Side-chain substitutions in a nanobody modelled against a Streptomyces ferredoxin

The nanobody covers a helical surface near the C-terminus of a Streptomyces ferredoxin, where aromatic and aliphatic side chains lie among charged ones. All structures here are computed, and every statement about binding rests on prediction, not measurement.

Target: MTNGTVAAPTPAAPAALPGLTAAVREVLRLPTRDTVTDSQARGADCVWCGRGALNAETAVDLGEQHDETGTGWFPRACLKCAADRAHKGLFAHTPACEQCVDEAVLCPVGRALYRLVREGRRA

Starting nanobody: QVQLQESGGGLVQAGGSLRLSCAVSGITSIPDLVYWYRQAPGKQRELVAIISSNGYINYADSAKGRFTISRDNTKNTVYLQMDNLKPEDTAVYYCNAIADFKSYWGQGTQVTVSS

This is the structural model for those sequences.
């Protein structure tokens, strides 16, 4: 009954966007492992909306995560969901960041969120 | 070459309304992001609202329910409709546009709300 081991990540999507660090992922606010399906956990379906058939050009690799037992899982997202989360992240992050008030592209977190917003515009 | 021009500020009595405009020139499309900020004398600059090219909008708590951000793609102009104005809304309002990884600022427009 506890056969929830997550399979290895799907084959390579385009290289992760520059600046997807732990700080950026925290701002995006990923779901916990126990709230998603196995298909979402292995990166086959969007971690937020559940959309399947993610396109290699449009899927965002959110990086390996670990649940509370240390078991790895490999969330990905569609561009629309990643962009929606990045918009929220920019609004929350920008007031707290001196670089982002004057020049958002200089802050690594702001720059990464902005890239996600731009990519979502093309989705 | 990208230029922002704010307008629509002025003196208004409490309870009144103003519509600020941020006209963007020097690009062929609206910017990826436009922020409205304000700064009152002796206070830190405050983020008021954001609008993106794909329609995402968010407001600071101080603006929710009273202010509305919008855009007109044919004029490359972003608006801030401010209703039910209060004396504490008195500030210089700035627009900030992000296009192609660069940030551009307008000169600011003064809003003064009298009792």
């Amino acid at each position: 009954m506890t056969n929830g081991t997550v399979a290895a990540p799907t084959p390579a999507a385009p290289a992760a966007l520059p600046g997807l660090t732990a700080a950026v992922r925290e701002v995006l606010r990923l779901p916990t492992r126990d709230t998603v399906t196995d298909s979402q956990a292995r990166g086959a379906d969007c971690v937020w909306c559940g959309r399947g058939a993610l396109n290699a050009e449009t899927a965002v690799d959110l990086g390996e995560q670990h649940d509370e037992t240390g078991t790895g899982w490999f969330p990905r997202a569609c561009l629309k969901c990643a962009a929606d989360r990045a918009h929220k992240g920019l609004f929350a992050h920008t007031p707290a960041c001196e670089q982002c008030v004057d020049e958002a592209v200089l802050c690594p977190v702001g720059r990464a969120l902005y890239r996600l917003v731009r990519e979502g515009r093309r989705a | 070459q990208v230029q922002l021009q704010e307008s629509g500020g002025g003196l208004v009595q409490a309870g009144g309304s103003l519509r600020l405009s941020c006209a963007v020139s020097g690009i062929t499309s609206i910017p990826d992001l436009v922020y409205w900020y304000r700064q009152a004398p002796g206070k830190q600059r405050e983020l008021v609202a954001i609008i993106s090219s794909n329609g995402y909008i968010n407001y600071a708590d101080s603006a929710k329910g009273r202010f509305t951000i919008s855009r007109d793609n044919t004029k490359n102009t972003v608006y801030l409709q401010m209703d039910n104005l209060k004396p504490e809304d008195t500030a210089v309002y700035y627009c900030n546009a992000i296009a192609d990884f660069k940030s551009y600022w307008g000169q600011g427009t003064q809003v003064t709300v009298s009792s």

Numbering is sequential along each chain, not by an antibody scheme. Substitutions are always in the binder, and the residues they contact are the target's. Each trial modifies the best design so far and is compared with it.

Trial 1 makes I50F/N58G in CDR2, where both original residues rest on target Phe91. No real change in binding is expected, and the starting design stays. Phe50 reaches His87 as well as Phe91, while Gly58 hardly meets the target, so a gain may offset a loss.

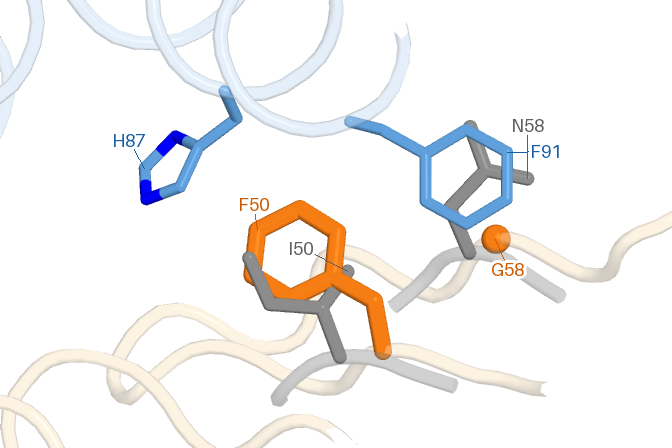
I50F/N58G beside target His87 and Phe91, with old side chains gray, new ones orange and target residues blue. Each close-up shows one of several predicted models, with close polar atoms joined by dashes; the discussion ignores those that don't recur across predictions.

Trial 2, N54H/I57Y, replaces CDR2 residues that have no stable contact. The result is expected to be a stronger binder and is carried forward. His54 packs against His87, Val117 and Arg121 and hydrogen-bonds to the backbone of the latter two. Tyr57 stays unengaged, so histidine is the likelier contributor, though neither change is made alone.

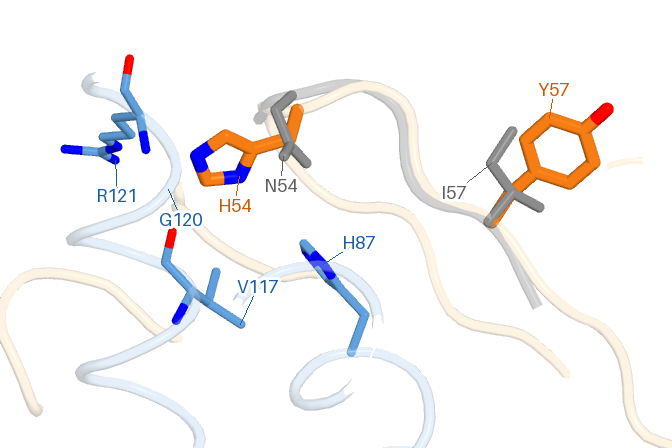
N54H/I57Y with target His87, Val117, Gly120 and Arg121.

Trial 3 is Y35R/S53D. In CDR1, Tyr35 lies against Thr94; in CDR2, Ser53 grazes Arg121. A much weaker binder is expected. The model finds no reliable pose, so the cost cannot be assigned to either new charge.

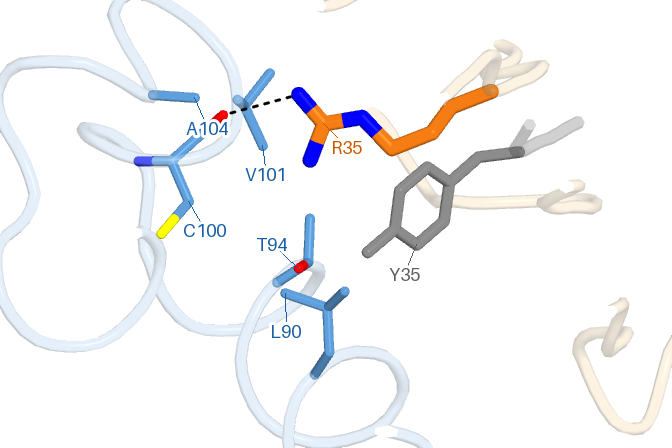
Y35R near target Leu90, Thr94, Val101 and Ala104.

Trial 4, Y35M/Y56D, changes the tyrosine on Thr94 and a CDR2 tyrosine lying on His87 and Lys88. Predicted binding is about the same, and the pair is not kept. Met35 covers Thr94 and Pro95, Asp56 meets Phe91, and binder Asp32 loses its salt bridge to Arg118. The interface appears to rearrange without net benefit.

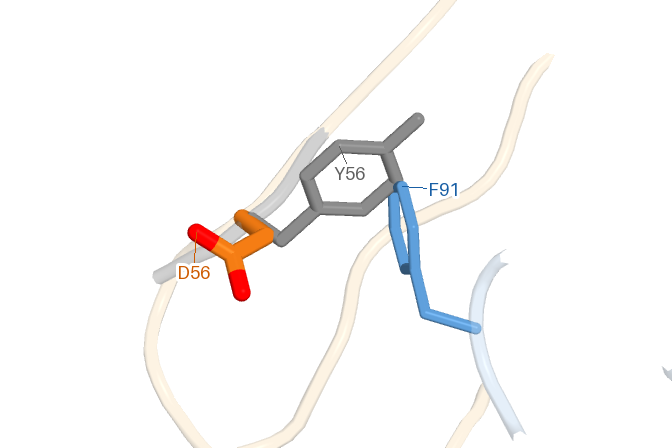
Y56D near target Phe91, with the old binder laid onto the new pose.

In trial 5, F101L replaces a CDR3 ring that packs on Arg111, Tyr114 and Arg118, from a residue whose backbone hydrogen-bonds to Tyr114. This variant is expected to be a far weaker binder. Leu101 touches Val105 and Tyr114 but loses the arginines and the hydrogen bond, suggesting that the site needs a broad, flat side chain.

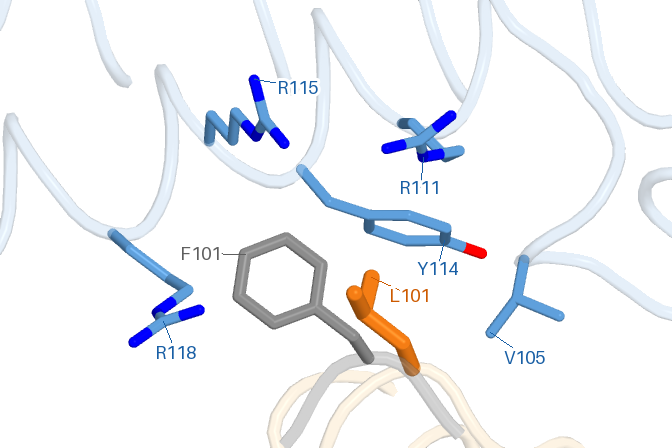
F101L among target Val105, Arg111, Tyr114, Arg115 and Arg118.

Trial 6, Y56E/I98F, alters the tyrosine on His87 and Lys88 and a CDR3 isoleucine on Tyr114. The expectation is a much weaker binder. Phe98 contacts Ala104 and Tyr114, but Glu56 sits close to the like-charged Asp84, and binder Ser52 and His54 leave His87. Repulsion may contribute, although the two substitutions are not separated.

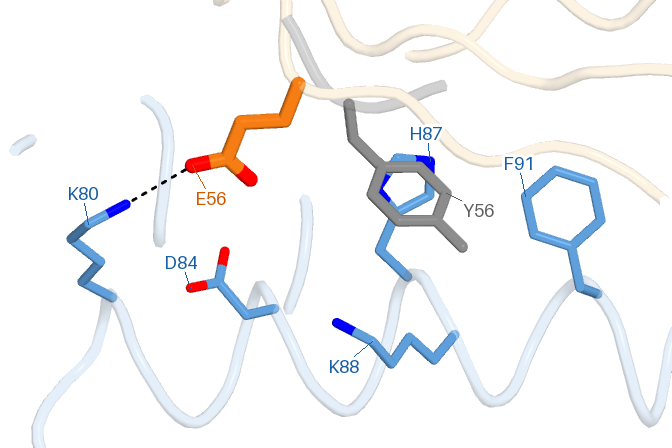
Y56E near target Asp84, His87, Lys88 and Phe91.

Trial 7, H54L, removes the histidine that spans His87, Val117 and Arg121. It is expected to give a weaker binder. Leu54 touches only Gly120, and binder Ser52 loses His87. Leucine's side chain cannot hydrogen-bond, which supports a role for the polar ring here.

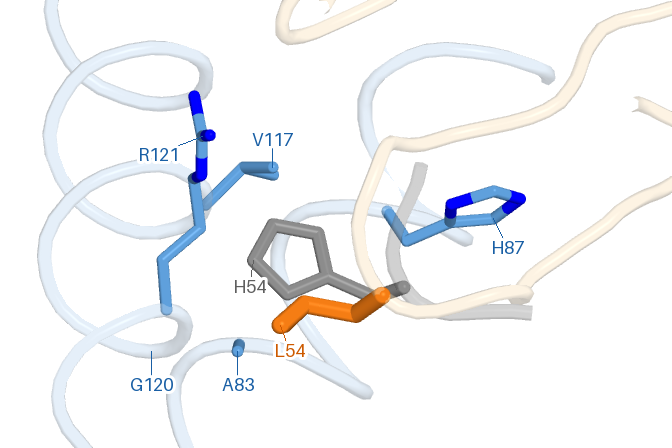
H54L with target His87, Val117, Gly120 and Arg121.

Trial 8 makes I98L at the isoleucine resting on Tyr114. A weaker binder is expected. Leu98 keeps that contact, so local packing does not explain the result, though binder Ser52 and His54 again come off His87.

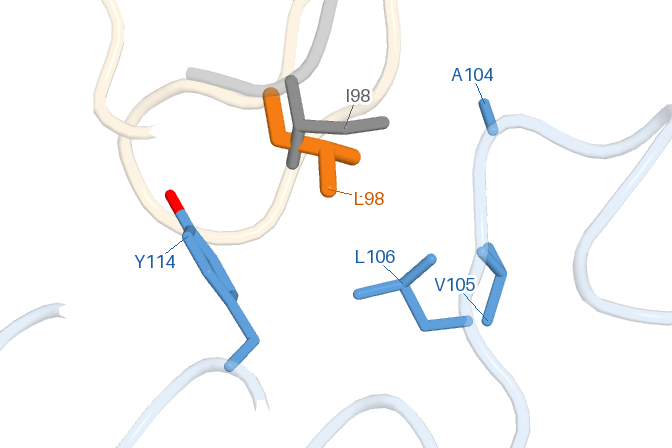
I98L near target Ala104, Val105 and Tyr114.

Trial 9, F101I, replaces the phenylalanine on Arg111, Tyr114 and Arg118. The design is expected to be a much weaker binder. Ile101 only brushes Val105 and Tyr114. As with leucine, hydrophobicity seems insufficient without the reach of a ring.

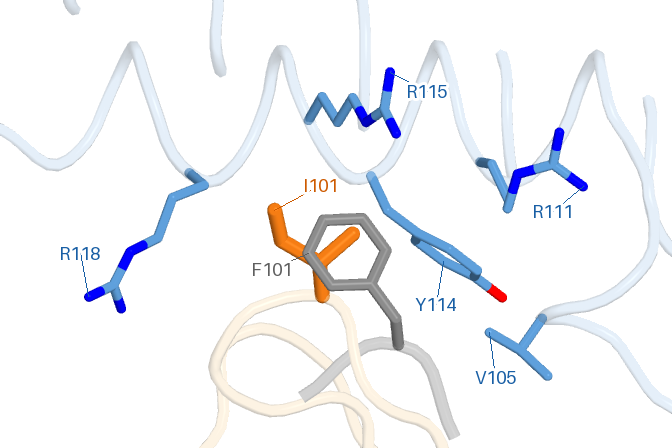
F101I among target Val105, Arg111, Tyr114 and Arg118.

Trial 10, I98W, enlarges the isoleucine on Tyr114. The variant is expected to bind about equally well and is set aside. Trp98 adds Ala104 and Val105, but the wider contact brings no evident gain.

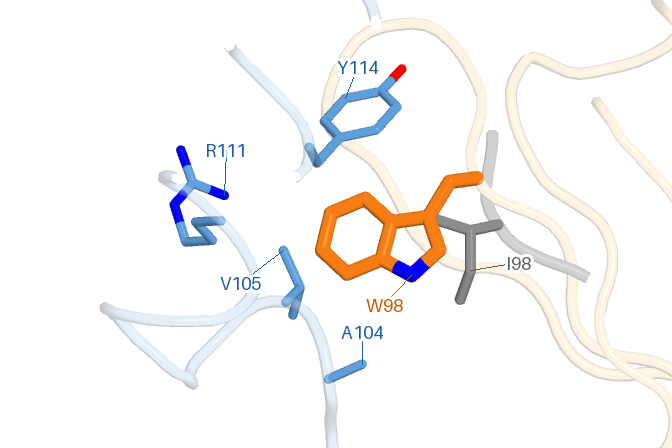
I98W with target Ala104, Val105, Arg111 and Tyr114.

Trial 11 is L33P/Y56L. In CDR1, Leu33 packs on Tyr114, while Tyr56 lies on His87 and Lys88. A far weaker binder is expected, and no dependable pose emerges. Proline restricts the backbone and could distort CDR1, but this pair alone cannot show that.

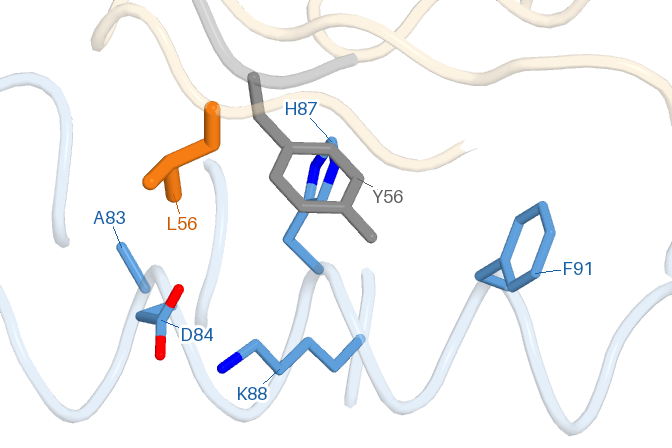
Y56L near target Asp84, His87, Lys88 and Phe91.

Trial 12, L33V, shortens the leucine on Tyr114. This design is expected to be a stronger binder and becomes the best design so far. Val33 keeps the contact, binder Tyr35 takes over from Asp32 in hydrogen-bonding to Tyr114, and framework Tyr37 reaches target Val101. The smaller side chain plausibly lets its neighbours settle against the target.

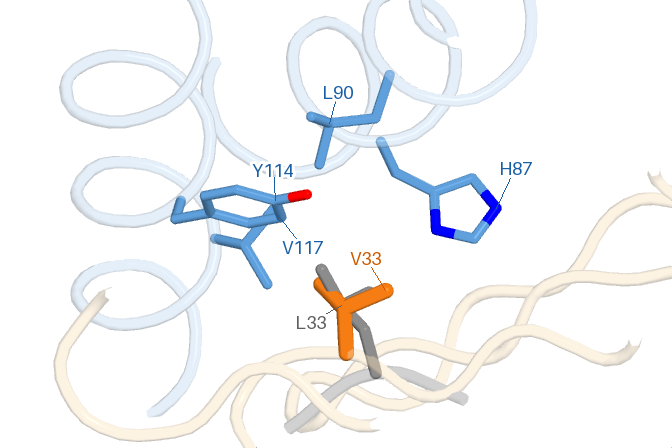
L33V with target His87, Leu90, Tyr114 and Val117.

Trial 13 makes I30L/Y56W. The backbone of Ile30 in CDR1 hydrogen-bonds to Arg121, and Tyr56 now covers Asp84, His87 and Lys88. The pair is expected to make a weaker binder. Leu30 keeps its bond, but Trp56 loses Lys88, and hydrogen bonds from binder His54 to Asp84 and binder Asn58 to His87 disappear. The bulky indole may disturb CDR2, although Leu30 could share the cost.

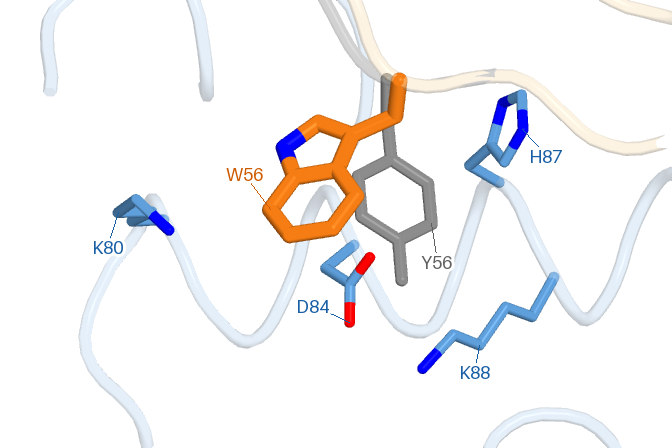
Y56W near target Asp84, His87 and Lys88.

Trial 14 applies I98W to the Val33 design, where Ile98 touches Ala104 and Tyr114. Here a much weaker binder is expected. Trp98 adds Arg111, but binder Tyr35 loses its bond to Tyr114 and binder Tyr37 leaves Val101. Tryptophan, tolerated earlier, seems to undo the arrangement that came with Val33.

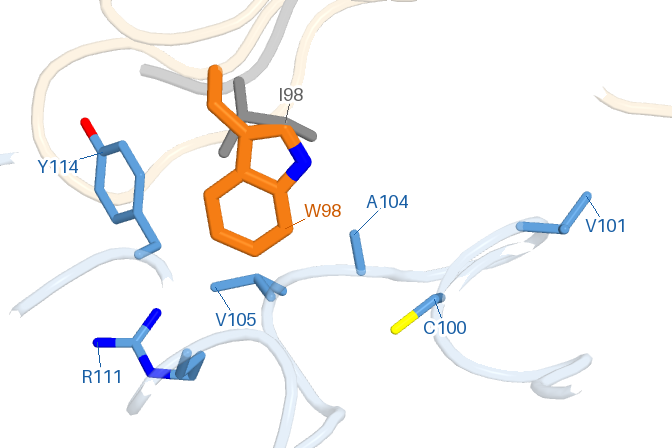
I98W with target Val101, Ala104, Arg111 and Tyr114.

Trial 15 makes Y56L alone, replacing the ring on Asp84, His87 and Lys88. The variant is expected to be a stronger binder and is adopted. Leu56 has the same partners, so the contacts leave the gain unexplained. The result does point to proline as the likelier problem in trial 11, albeit in a different background.

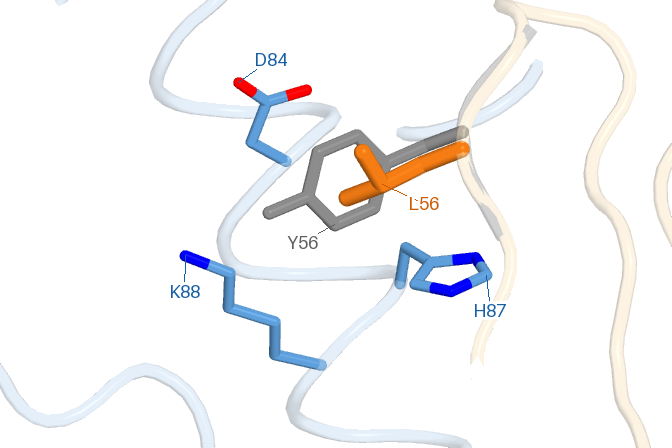
Y56L against target Asp84, His87 and Lys88.

Trial 16, I50L/L56P, changes the isoleucine on His87 and Phe91 and the leucine on Asp84, His87 and Lys88. The expected result is a far weaker binder. Leu50 keeps its partners, whereas Pro56 retains only His87, gaining a backbone hydrogen bond there. Framework Arg45 also loses its salt bridge to Asp102. Proline may reshape the loop, but its effect is not isolated.

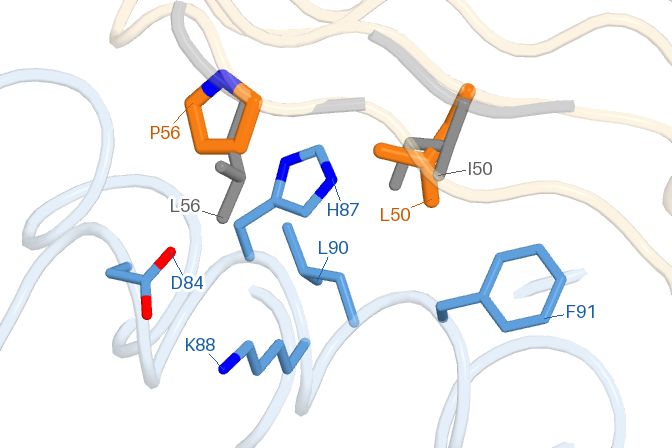
I50L/L56P with target Asp84, His87, Lys88 and Phe91.

Trial 17 is Y35N/F101L. Tyr35 packs on Thr94 and Val101 and hydrogen-bonds to Tyr114. Phe101 now packs on Val105, Arg111, Tyr114 and Arg115, with a main-chain bond to Val105. A much weaker binder is expected. Asn35 makes no lasting contact, and Leu101 loses Arg115 and the main-chain bond. Since F101L was already costly alone, the share due to Asn35 is uncertain.

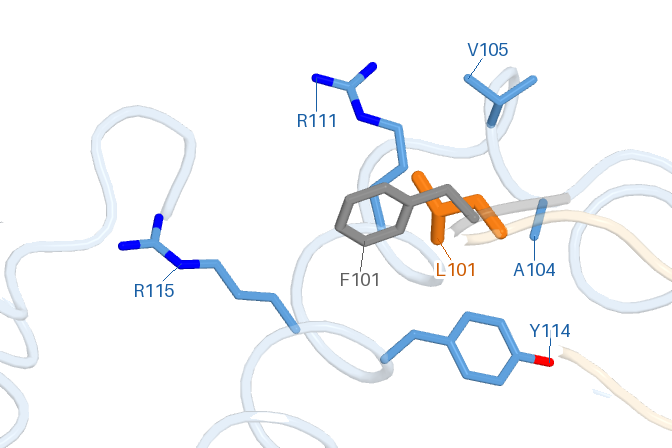
F101L among target Ala104, Val105, Arg111, Tyr114 and Arg115.

Trial 18, I98W/F101W, enlarges the isoleucine on Ala104 and Tyr114 and the phenylalanine on Val105, Arg111, Tyr114 and Arg115. It is expected to yield a weaker binder. Trp98 meets Cys100 and Tyr114, and Trp101 keeps the arginines and adds Arg118 but leaves Val105. The same binder Tyr35 and Tyr37 contacts vanish as in trial 14, so Trp98 may again be responsible.

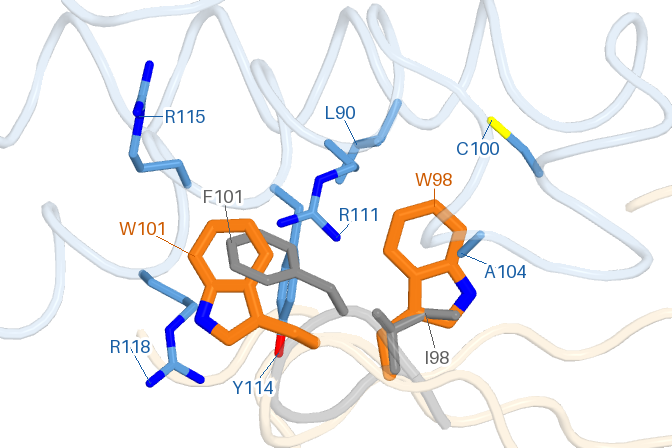
I98W/F101W with target Cys100, Arg111, Tyr114, Arg115 and Arg118.

The best design overall is that of trial 15, carrying L33V/N54H/Y56L/I57Y. It is expected to be a much stronger binder than the starting nanobody, and its interface is modelled with confidence.

Final nanobody: QVQLQESGGGLVQAGGSLRLSCAVSGITSIPDVVYWYRQAPGKQRELVAIISSHGLYNYADSAKGRFTISRDNTKNTVYLQMDNLKPEDTAVYYCNAIADFKSYWGQGTQVTVSS

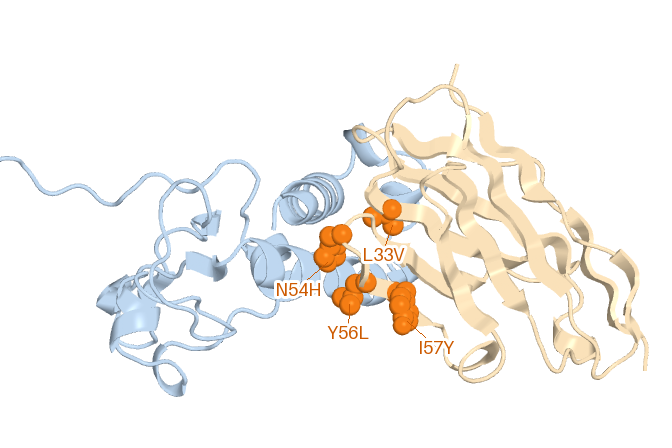
The final complex, with the target pale blue, the binder pale orange and side chains that differ from the start as orange spheres.

Around target Tyr114, the predictions favor an aromatic side chain at binder position 101, where phenylalanine also lies against Val105, Arg111 and Arg115. They favor compact, beta-branched residues alongside it, valine at 33 and isoleucine at 98, with binder Tyr35 supplying a hydrogen bond. Along target Asp84, His87 and Phe91, they favor histidine at 54 and leucine at 56, supported by binder Ile50, Ser52 and Asn58. Binder Asp32 pairs with target Arg118 and Arg121, binder Asp100 with Arg118, and binder Arg45 with Asp102, although none of these binder residues is varied.

The predictions disfavor leucine or isoleucine at 101, leucine at 54 or 98, and tryptophan at 98 once Val33 is present. Proline at 33 or 56, glutamate or tryptophan at 56, and arginine or asparagine at 35 are also suspect, but appear only in paired substitutions. On this surface, a larger side chain with more contacts is often predicted to help less than a smaller one that preserves its neighbours' interactions.